The target is a cupin type-1 domain-containing protein from Bacteroidota. Its binding site combines residues from several strands, nearby loops and a helical stretch close to the C-terminus.

Target sequence: MLEGDPSKEGPFTVRLQMPANYTIPPHTHPTIEHVTVIEGSAYFGMGNTLNRGAAKQLKRGGYAVLPANMAHYAFSKSRAVVQVHGMGPFAITYINPADDPRNKH

The binder is a nanobody, which starts as: QVQLVESGGGLVQAGGSLRLSCAASGFLNFAYRMRWYRQAPGKEREWVAAISGLGGTTYYADSVKGRFTISRDNAKNTVYLQMNSLKPEDTAVYYCNVRDELSSNDKYRYWGQGTQVTVSA

Backbone model:
Amino acid sequence: MLEGDPSKEGPFTVRLQMPANYTIPPHTHPTIEHVTVIEGSAYFGMGNTLNRGAAKQLKRGGYAVLPANMAHYAFSKSRAVVQVHGMGPFAITYINPADDPRNKH
Amino acid sequence: QVQLVESGGGLVQAGGSLRLSCAASGFLNFAYRMRWYRQAPGKEREWVAAISGLGGTTYYADSVKGRFTISRDNAKNTVYLQMNSLKPEDTAVYYCNVRDELSSNDKYRYWGQGTQVTVSA
């Protein structure tokens, strides 16, 4: 973590390492999410269904704002690093419950 | 690569307490689930406790509920298992495990080598 704790109230800044072919399925957050690509390229799309062809590529230095409660998804093709900044708590709700690992021990 | 190292195991008398630690090194994404498992000699590995990466929700197996407490320190990438009121049946090798809570695939599961807990009568 660079700043704060995304599980708690207050500002946070973290970096997400995305290995090659890393996929975050469609989901929402209760708070606005600010993303900056630090290394490589990451792909971001909007909607309830993963559509790789509709995703936008962000390269190093690329920046996007993902609105609260709006469904979105992200993926990599090769290794990438994305910085995430926002206000905690940074909860996640998956559009498809089968994608949510929190339903298993 | 992520590496997990358990510590804090040992020999303790029944009714005693131990605190296990699992320290992660390498790059671990901010939203990871940490779990504790244990394996007694001649038995299958069984789940003990879990803590979510976001929200910090805790879960316990019925056999340890009320006696064990899982917690995490995200600044240190460390998860703890406070074990109170230990019984001889708690004797096992305890393993920690982490899983990415963001990605849809299982290739990001990591296991430690385990730490021995022995509870004498």

All structures and outcomes here are computed, and none has been measured. Numbering runs sequentially along each chain rather than following an antibody scheme. Every change is to the binder, whose variable loops are CDR1, CDR2 and CDR3, and each mutant is compared with the best design so far, the baseline.

Do Y59V, E101L, L102F and S103T together make the association less stable?

Prediction: No, it becomes more stable, and all four are kept. In CDR3, Leu102 touches only target Leu16, whereas the larger Phe102 also reaches target Tyr22, Ile24, Phe90 and Ile92, and its backbone hydrogen-bonds to target Tyr94. Binder Thr103 adds a bond to the backbone of target Thr23, binder Leu101 preserves the glutamate's contacts, and Y59V in CDR2 gives up target His105. Filling a hydrophobic patch is a plausible reason, though no single change is isolated.

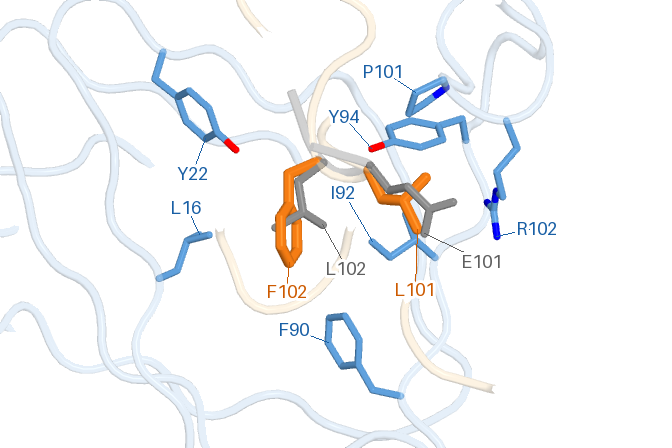
L102F and E101L near target Leu16, Tyr22, Phe90 and Arg102, with old side chains gray, new ones orange and target residues blue. Each close-up shows one of several predicted models, with close polar atoms joined by dashes; the text follows the consensus of the predictions, so the two can differ.

What do F27M, L54V, S104R and Y108R do to the interaction?

Prediction: They loosen it greatly. In the baseline, these positions span all three loops and contact target Gln17, Phe90, Asp99 and Tyr22, among others. The mutant cannot be placed reliably, so contacts cannot identify the cause.

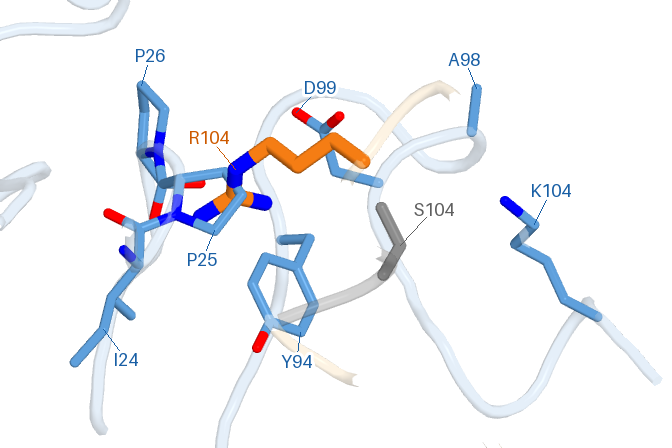
S104R overlaid on the baseline pose, near target Pro25, Asp99 and Lys104.

Which binds more tightly, the L54Q mutant or the baseline?

Prediction: The baseline, by far. Leu54 in CDR2 rests against target Ser7 and Phe90, while the mutant has no dependable binding arrangement. A polar amide probably suits that aromatic neighbor less well than a nonpolar side chain does.

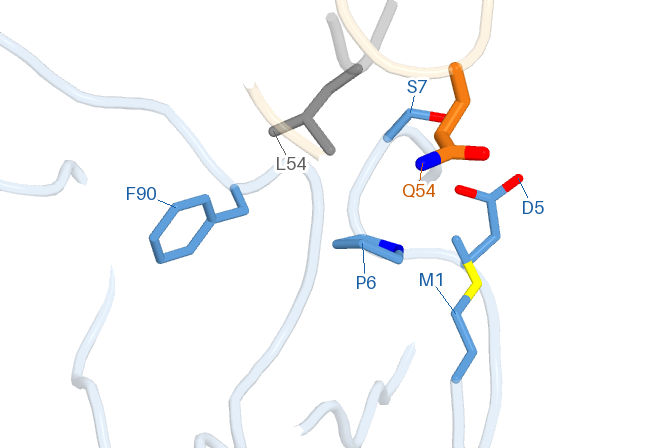
L54Q overlaid on the baseline pose, near target Pro6, Ser7 and Phe90.

Do R33E and L54V destabilize the association?

Prediction: No, they stabilize it, and both enter the baseline. The smaller binder Val54 keeps target Phe90 but lets go of Ser7. In CDR1, Arg33 bonds to the backbone of target Lys104, whereas Glu33 only grazes target Arg102. Binder Arg99 now bonds to the backbones of target Pro101 and Lys104. Less positive charge may suit the target's basic C-terminal tail, but the two changes cannot be credited separately.

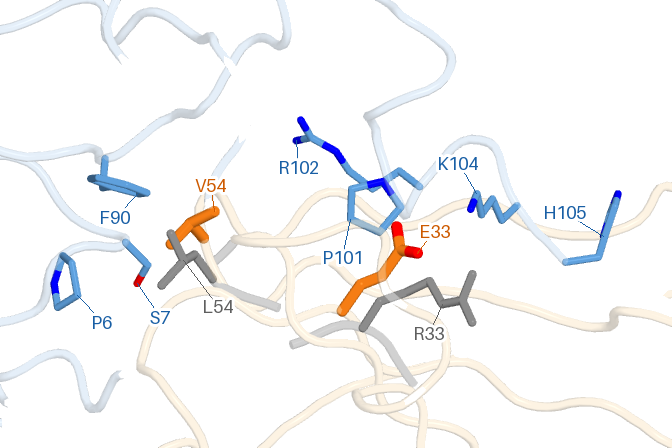
L54V and R33E near target Ser7, Phe90, Arg102 and Lys104.

How does A31F affect the interaction?

Prediction: It loosens it. In CDR1, Ala31 touches target Phe90, and the new ring also reaches target Pro6 and Val14. However, binder Phe30 loses target Phe90, and binder Asn29 loses its bond to target Tyr22. In this setting, the adjacent rings seem to compete for one surface.

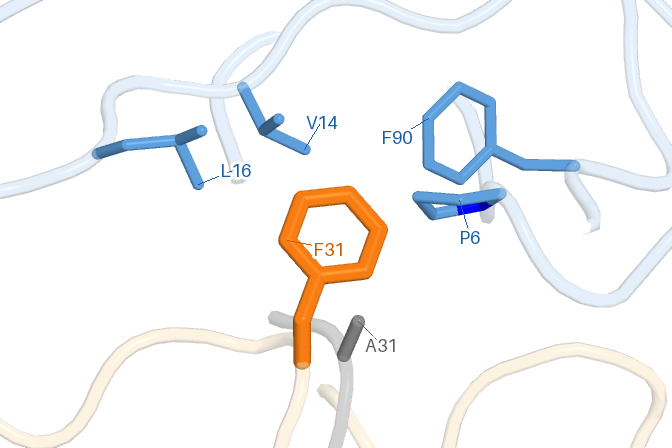
A31F near target Pro6, Val14, Leu16 and Phe90.

With F27Y, G55M, R99G and D100R, does the mutant or the baseline bind more tightly?

Prediction: The baseline, by a wide margin. The changes remove two hydrogen-bonding CDR3 side chains, Arg99 to the target backbone and Asp100 to target Tyr22, and alter residues beside target Gln17 and Ser7. Those bonds may matter, but no trustworthy model of the mutant complex emerges.

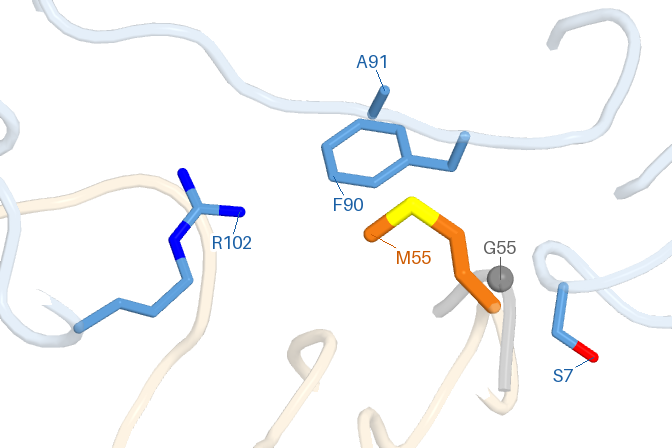
G55M overlaid on the baseline pose, near target Ser7, Phe90 and Ala91.

Is the association less stable with S104F, D106R and Y108R?

Prediction: Yes, much less. In CDR3, Ser104 contacts target Asp99 and bonds through its backbone to target Lys104; phenylalanine instead leans on target Pro101 and Lys104. Binder Arg106 lacks the aspartate's faint contact with that lysine, and binder Arg108 only brushes target Pro19 and Tyr22, where tyrosine packs. Lost packing and added positive charge could both contribute.

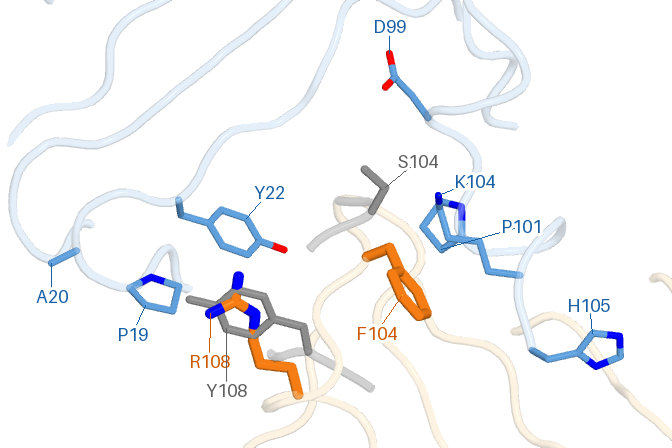
S104F and Y108R near target Pro19, Tyr22, Asp99 and Lys104.

What happens to the interaction with L101Q and Y108M?

Prediction: It loosens sharply. In the baseline's CDR3, Leu101 lies against target Arg102, while Tyr108 covers target Pro19 and Tyr22. The mutant's placement is uncertain, so the cost of losing either packing surface can only be inferred.

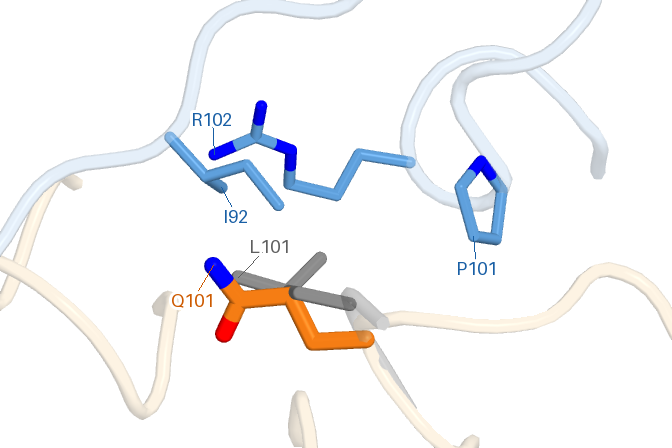
L101Q near target Ile92, Pro101 and Arg102.

Which holds the target more tightly, S52T or the baseline?

Prediction: The S52T mutant, which becomes the baseline. Ser52 in CDR2 has no lasting contact, and threonine only skims target Arg102. The benefit may be indirect, since binder Val54 gains target Pro6 and Ser7, and binder Arg99 gains packing against target Pro101.

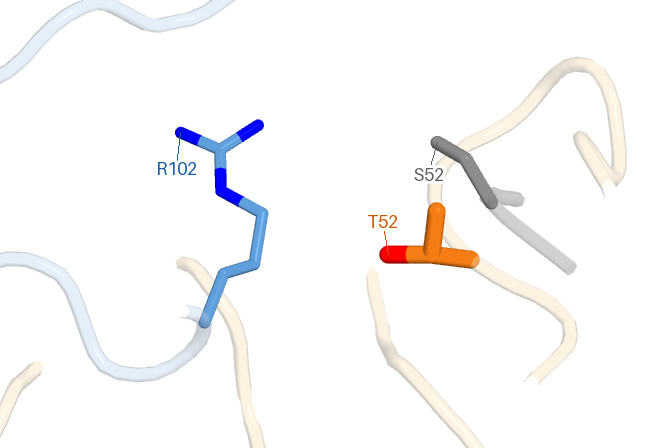
S52T beside target Arg102.

Does S104F alone make the association less stable?

Prediction: Yes, far less. Binder Ser104 sits against target Asp99 with its backbone bonded to target Lys104, and the mutant yields no convincing complex. This part of CDR3 probably lacks room for a bulky side chain, consistent with the earlier mutants carrying arginine or phenylalanine here.

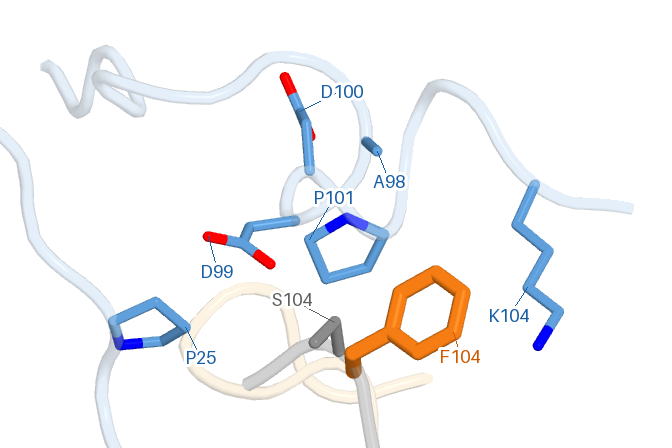
S104F near target Pro25, Asp99, Pro101 and Lys104.

What does R35L do to the interaction?

Prediction: It loosens it greatly. Arg35 in CDR1 hydrogen-bonds to the backbones of target Arg102 and Lys104. A leucine side chain cannot do this, and it hardly reaches target His105. Binder Asp106 also loses its salt bridge to target Lys104, and binder Ser104 and Arg109 lose hydrogen bonds, suggesting that Arg35 supports a network around the target's tail.

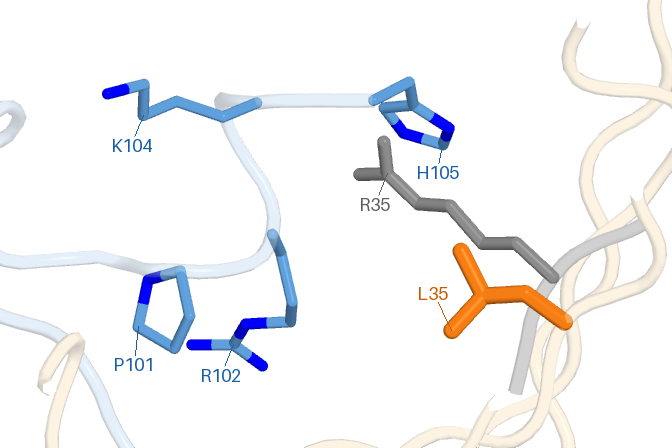
R35L near target Arg102, Lys104 and His105.

Between R109S and the baseline, which binds more tightly?

Prediction: The baseline does. Arg109 in CDR3 bonds to the backbone of target His105, while the short serine makes no stable contact. Binder framework residues Tyr37 and Trp47 pick up that histidine, but binder Arg99 loses its bonds to the target backbone. Here the losses apparently outweigh the gains.

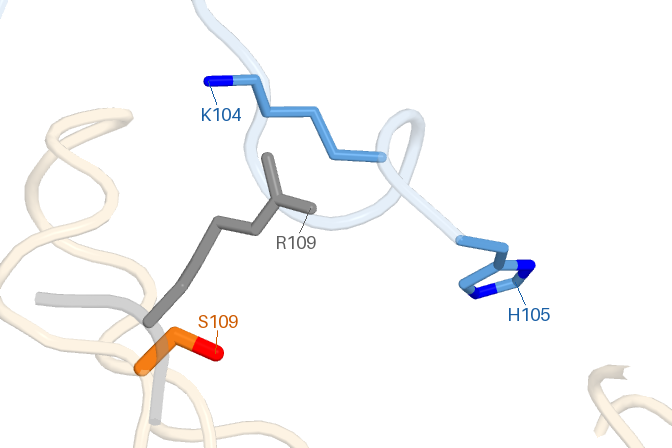
R109S near target Lys104 and His105.

Do T52I, L101F and T103R destabilize the association?

Prediction: Yes, severely. In the baseline, binder Thr52 grazes target Arg102, binder Leu101 meets target Pro101 and Arg102, and binder Thr103 engages target Tyr22 and Thr23. Each replacement is larger, so crowding is plausible, but the modelled complex is too uncertain to show it.

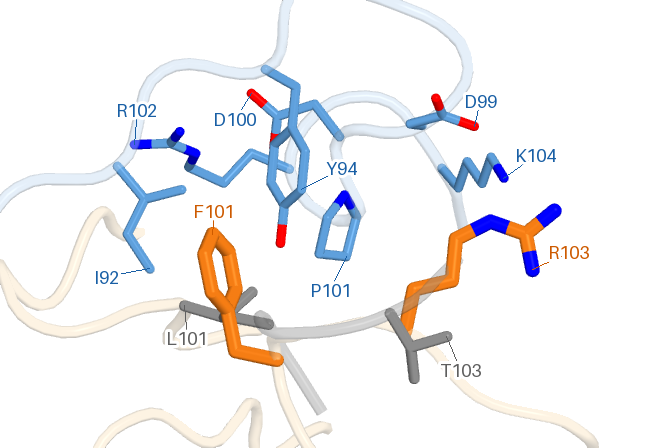
L101F and T103R near target Tyr94, Asp99, Pro101 and Arg102.

How do F27W, F30W, V54S and R99N affect the interaction?

Prediction: They loosen it greatly. The CDR1 tryptophans retain the phenylalanines' contacts, and Trp27 adds target Pro19. Binder Ser54 trades valine's packing for hydrogen bonds to target Asp5 and Ser7, binder Asn99 loses arginine's hold on the tail, and binder Phe102 loses target Phe90. The new polar contacts seem not to repay these losses.

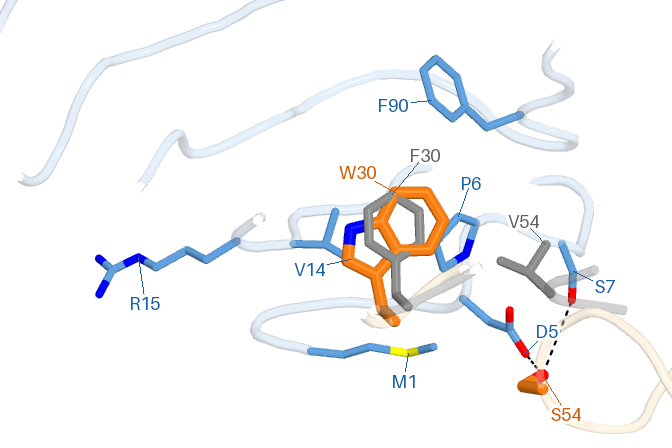
F30W and V54S near target Asp5, Pro6, Ser7 and Phe90.

Which binds more tightly, L101F alone or the baseline?

Prediction: The baseline, by far. Binder Leu101 fits against target Pro101 and Arg102 while its backbone bonds to target Tyr94; with phenylalanine, no reliable placement emerges. Both side chains are hydrophobic, so size or shape is the likely problem.

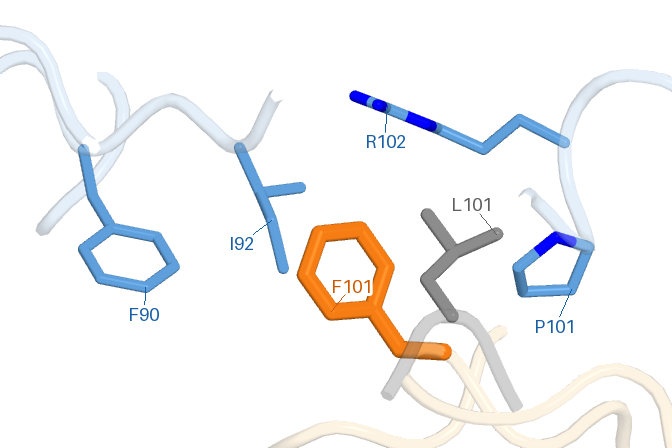
L101F near target Phe90, Ile92, Pro101 and Arg102.

Do A31F, K107D and R109S make the association less stable?

Prediction: No, it becomes more stable, and all three are kept. Binder Ala31 only grazes target Phe90, whereas Phe31 now covers target Phe90, Ile92 and Arg102, leaving binder Phe30 its own contacts. Binder Ser109 gives up the bond to target His105, but binder Glu33 gains one. Position 107 in CDR3 has no persistent contact before or after, though a negative charge may suit the basic tail. A31F and R109S are each unfavorable alone, so context evidently matters, but K107D is never isolated.

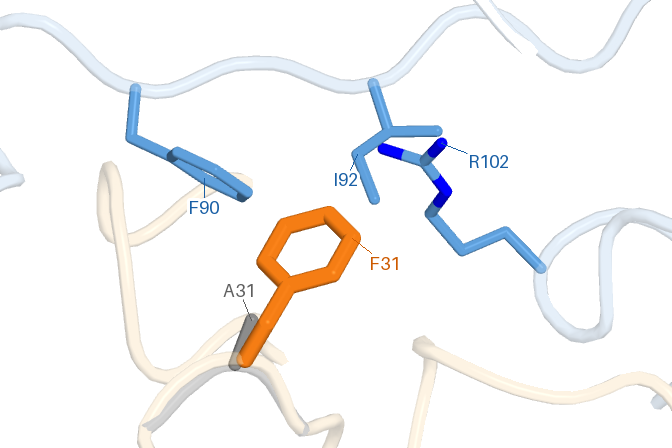
A31F near target Phe90, Ile92 and Arg102.

This mutant is the best design overall, with a confidently modelled interface and far better predicted binding than the start. It carries A31F, R33E, S52T, L54V, Y59V, E101L, L102F, S103T, K107D and R109S.

Final sequence: QVQLVESGGGLVQAGGSLRLSCAASGFLNFFYEMRWYRQAPGKEREWVAAITGVGGTTVYADSVKGRFTISRDNAKNTVYLQMNSLKPEDTAVYYCNVRDLFTSNDDYSYWGQGTQVTVSA

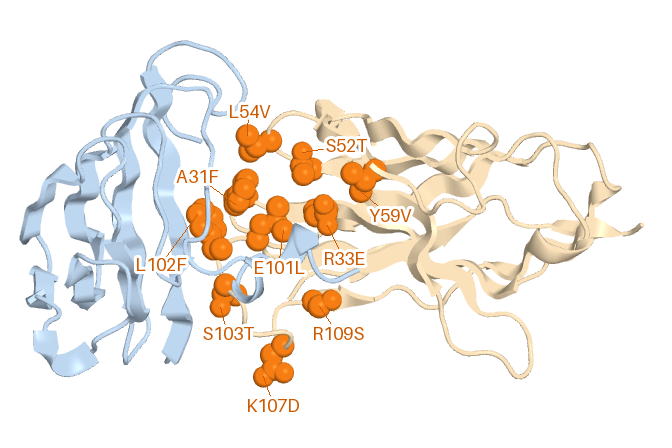
The final complex, with the target pale blue, the binder pale orange and side chains that differ from the start as orange spheres.

The predictions favor a binder that covers the target's hydrophobic surface around Leu16, Tyr22, Phe90 and Ile92. Binder Phe102, Phe30 and Tyr108 supply aromatic packing, joined by Phe31 when its surroundings allow, while binder Asn29, Asp100 and Thr103 add hydrogen bonds. Nearby, the predictions favor a compact nonpolar residue at binder position 54, threonine at 52, leucine at 101 and a small serine at 104.

At the target's tail, the predictions favor keeping binder Arg35 and probably Arg99, with the binder's acidic Glu33 and Asp106 meeting target His105 and Lys104. They disfavor polar replacements at binder position 54, bulky rings at 101 or 104, and removing the binder's hydrogen bonds to the tail without compensation.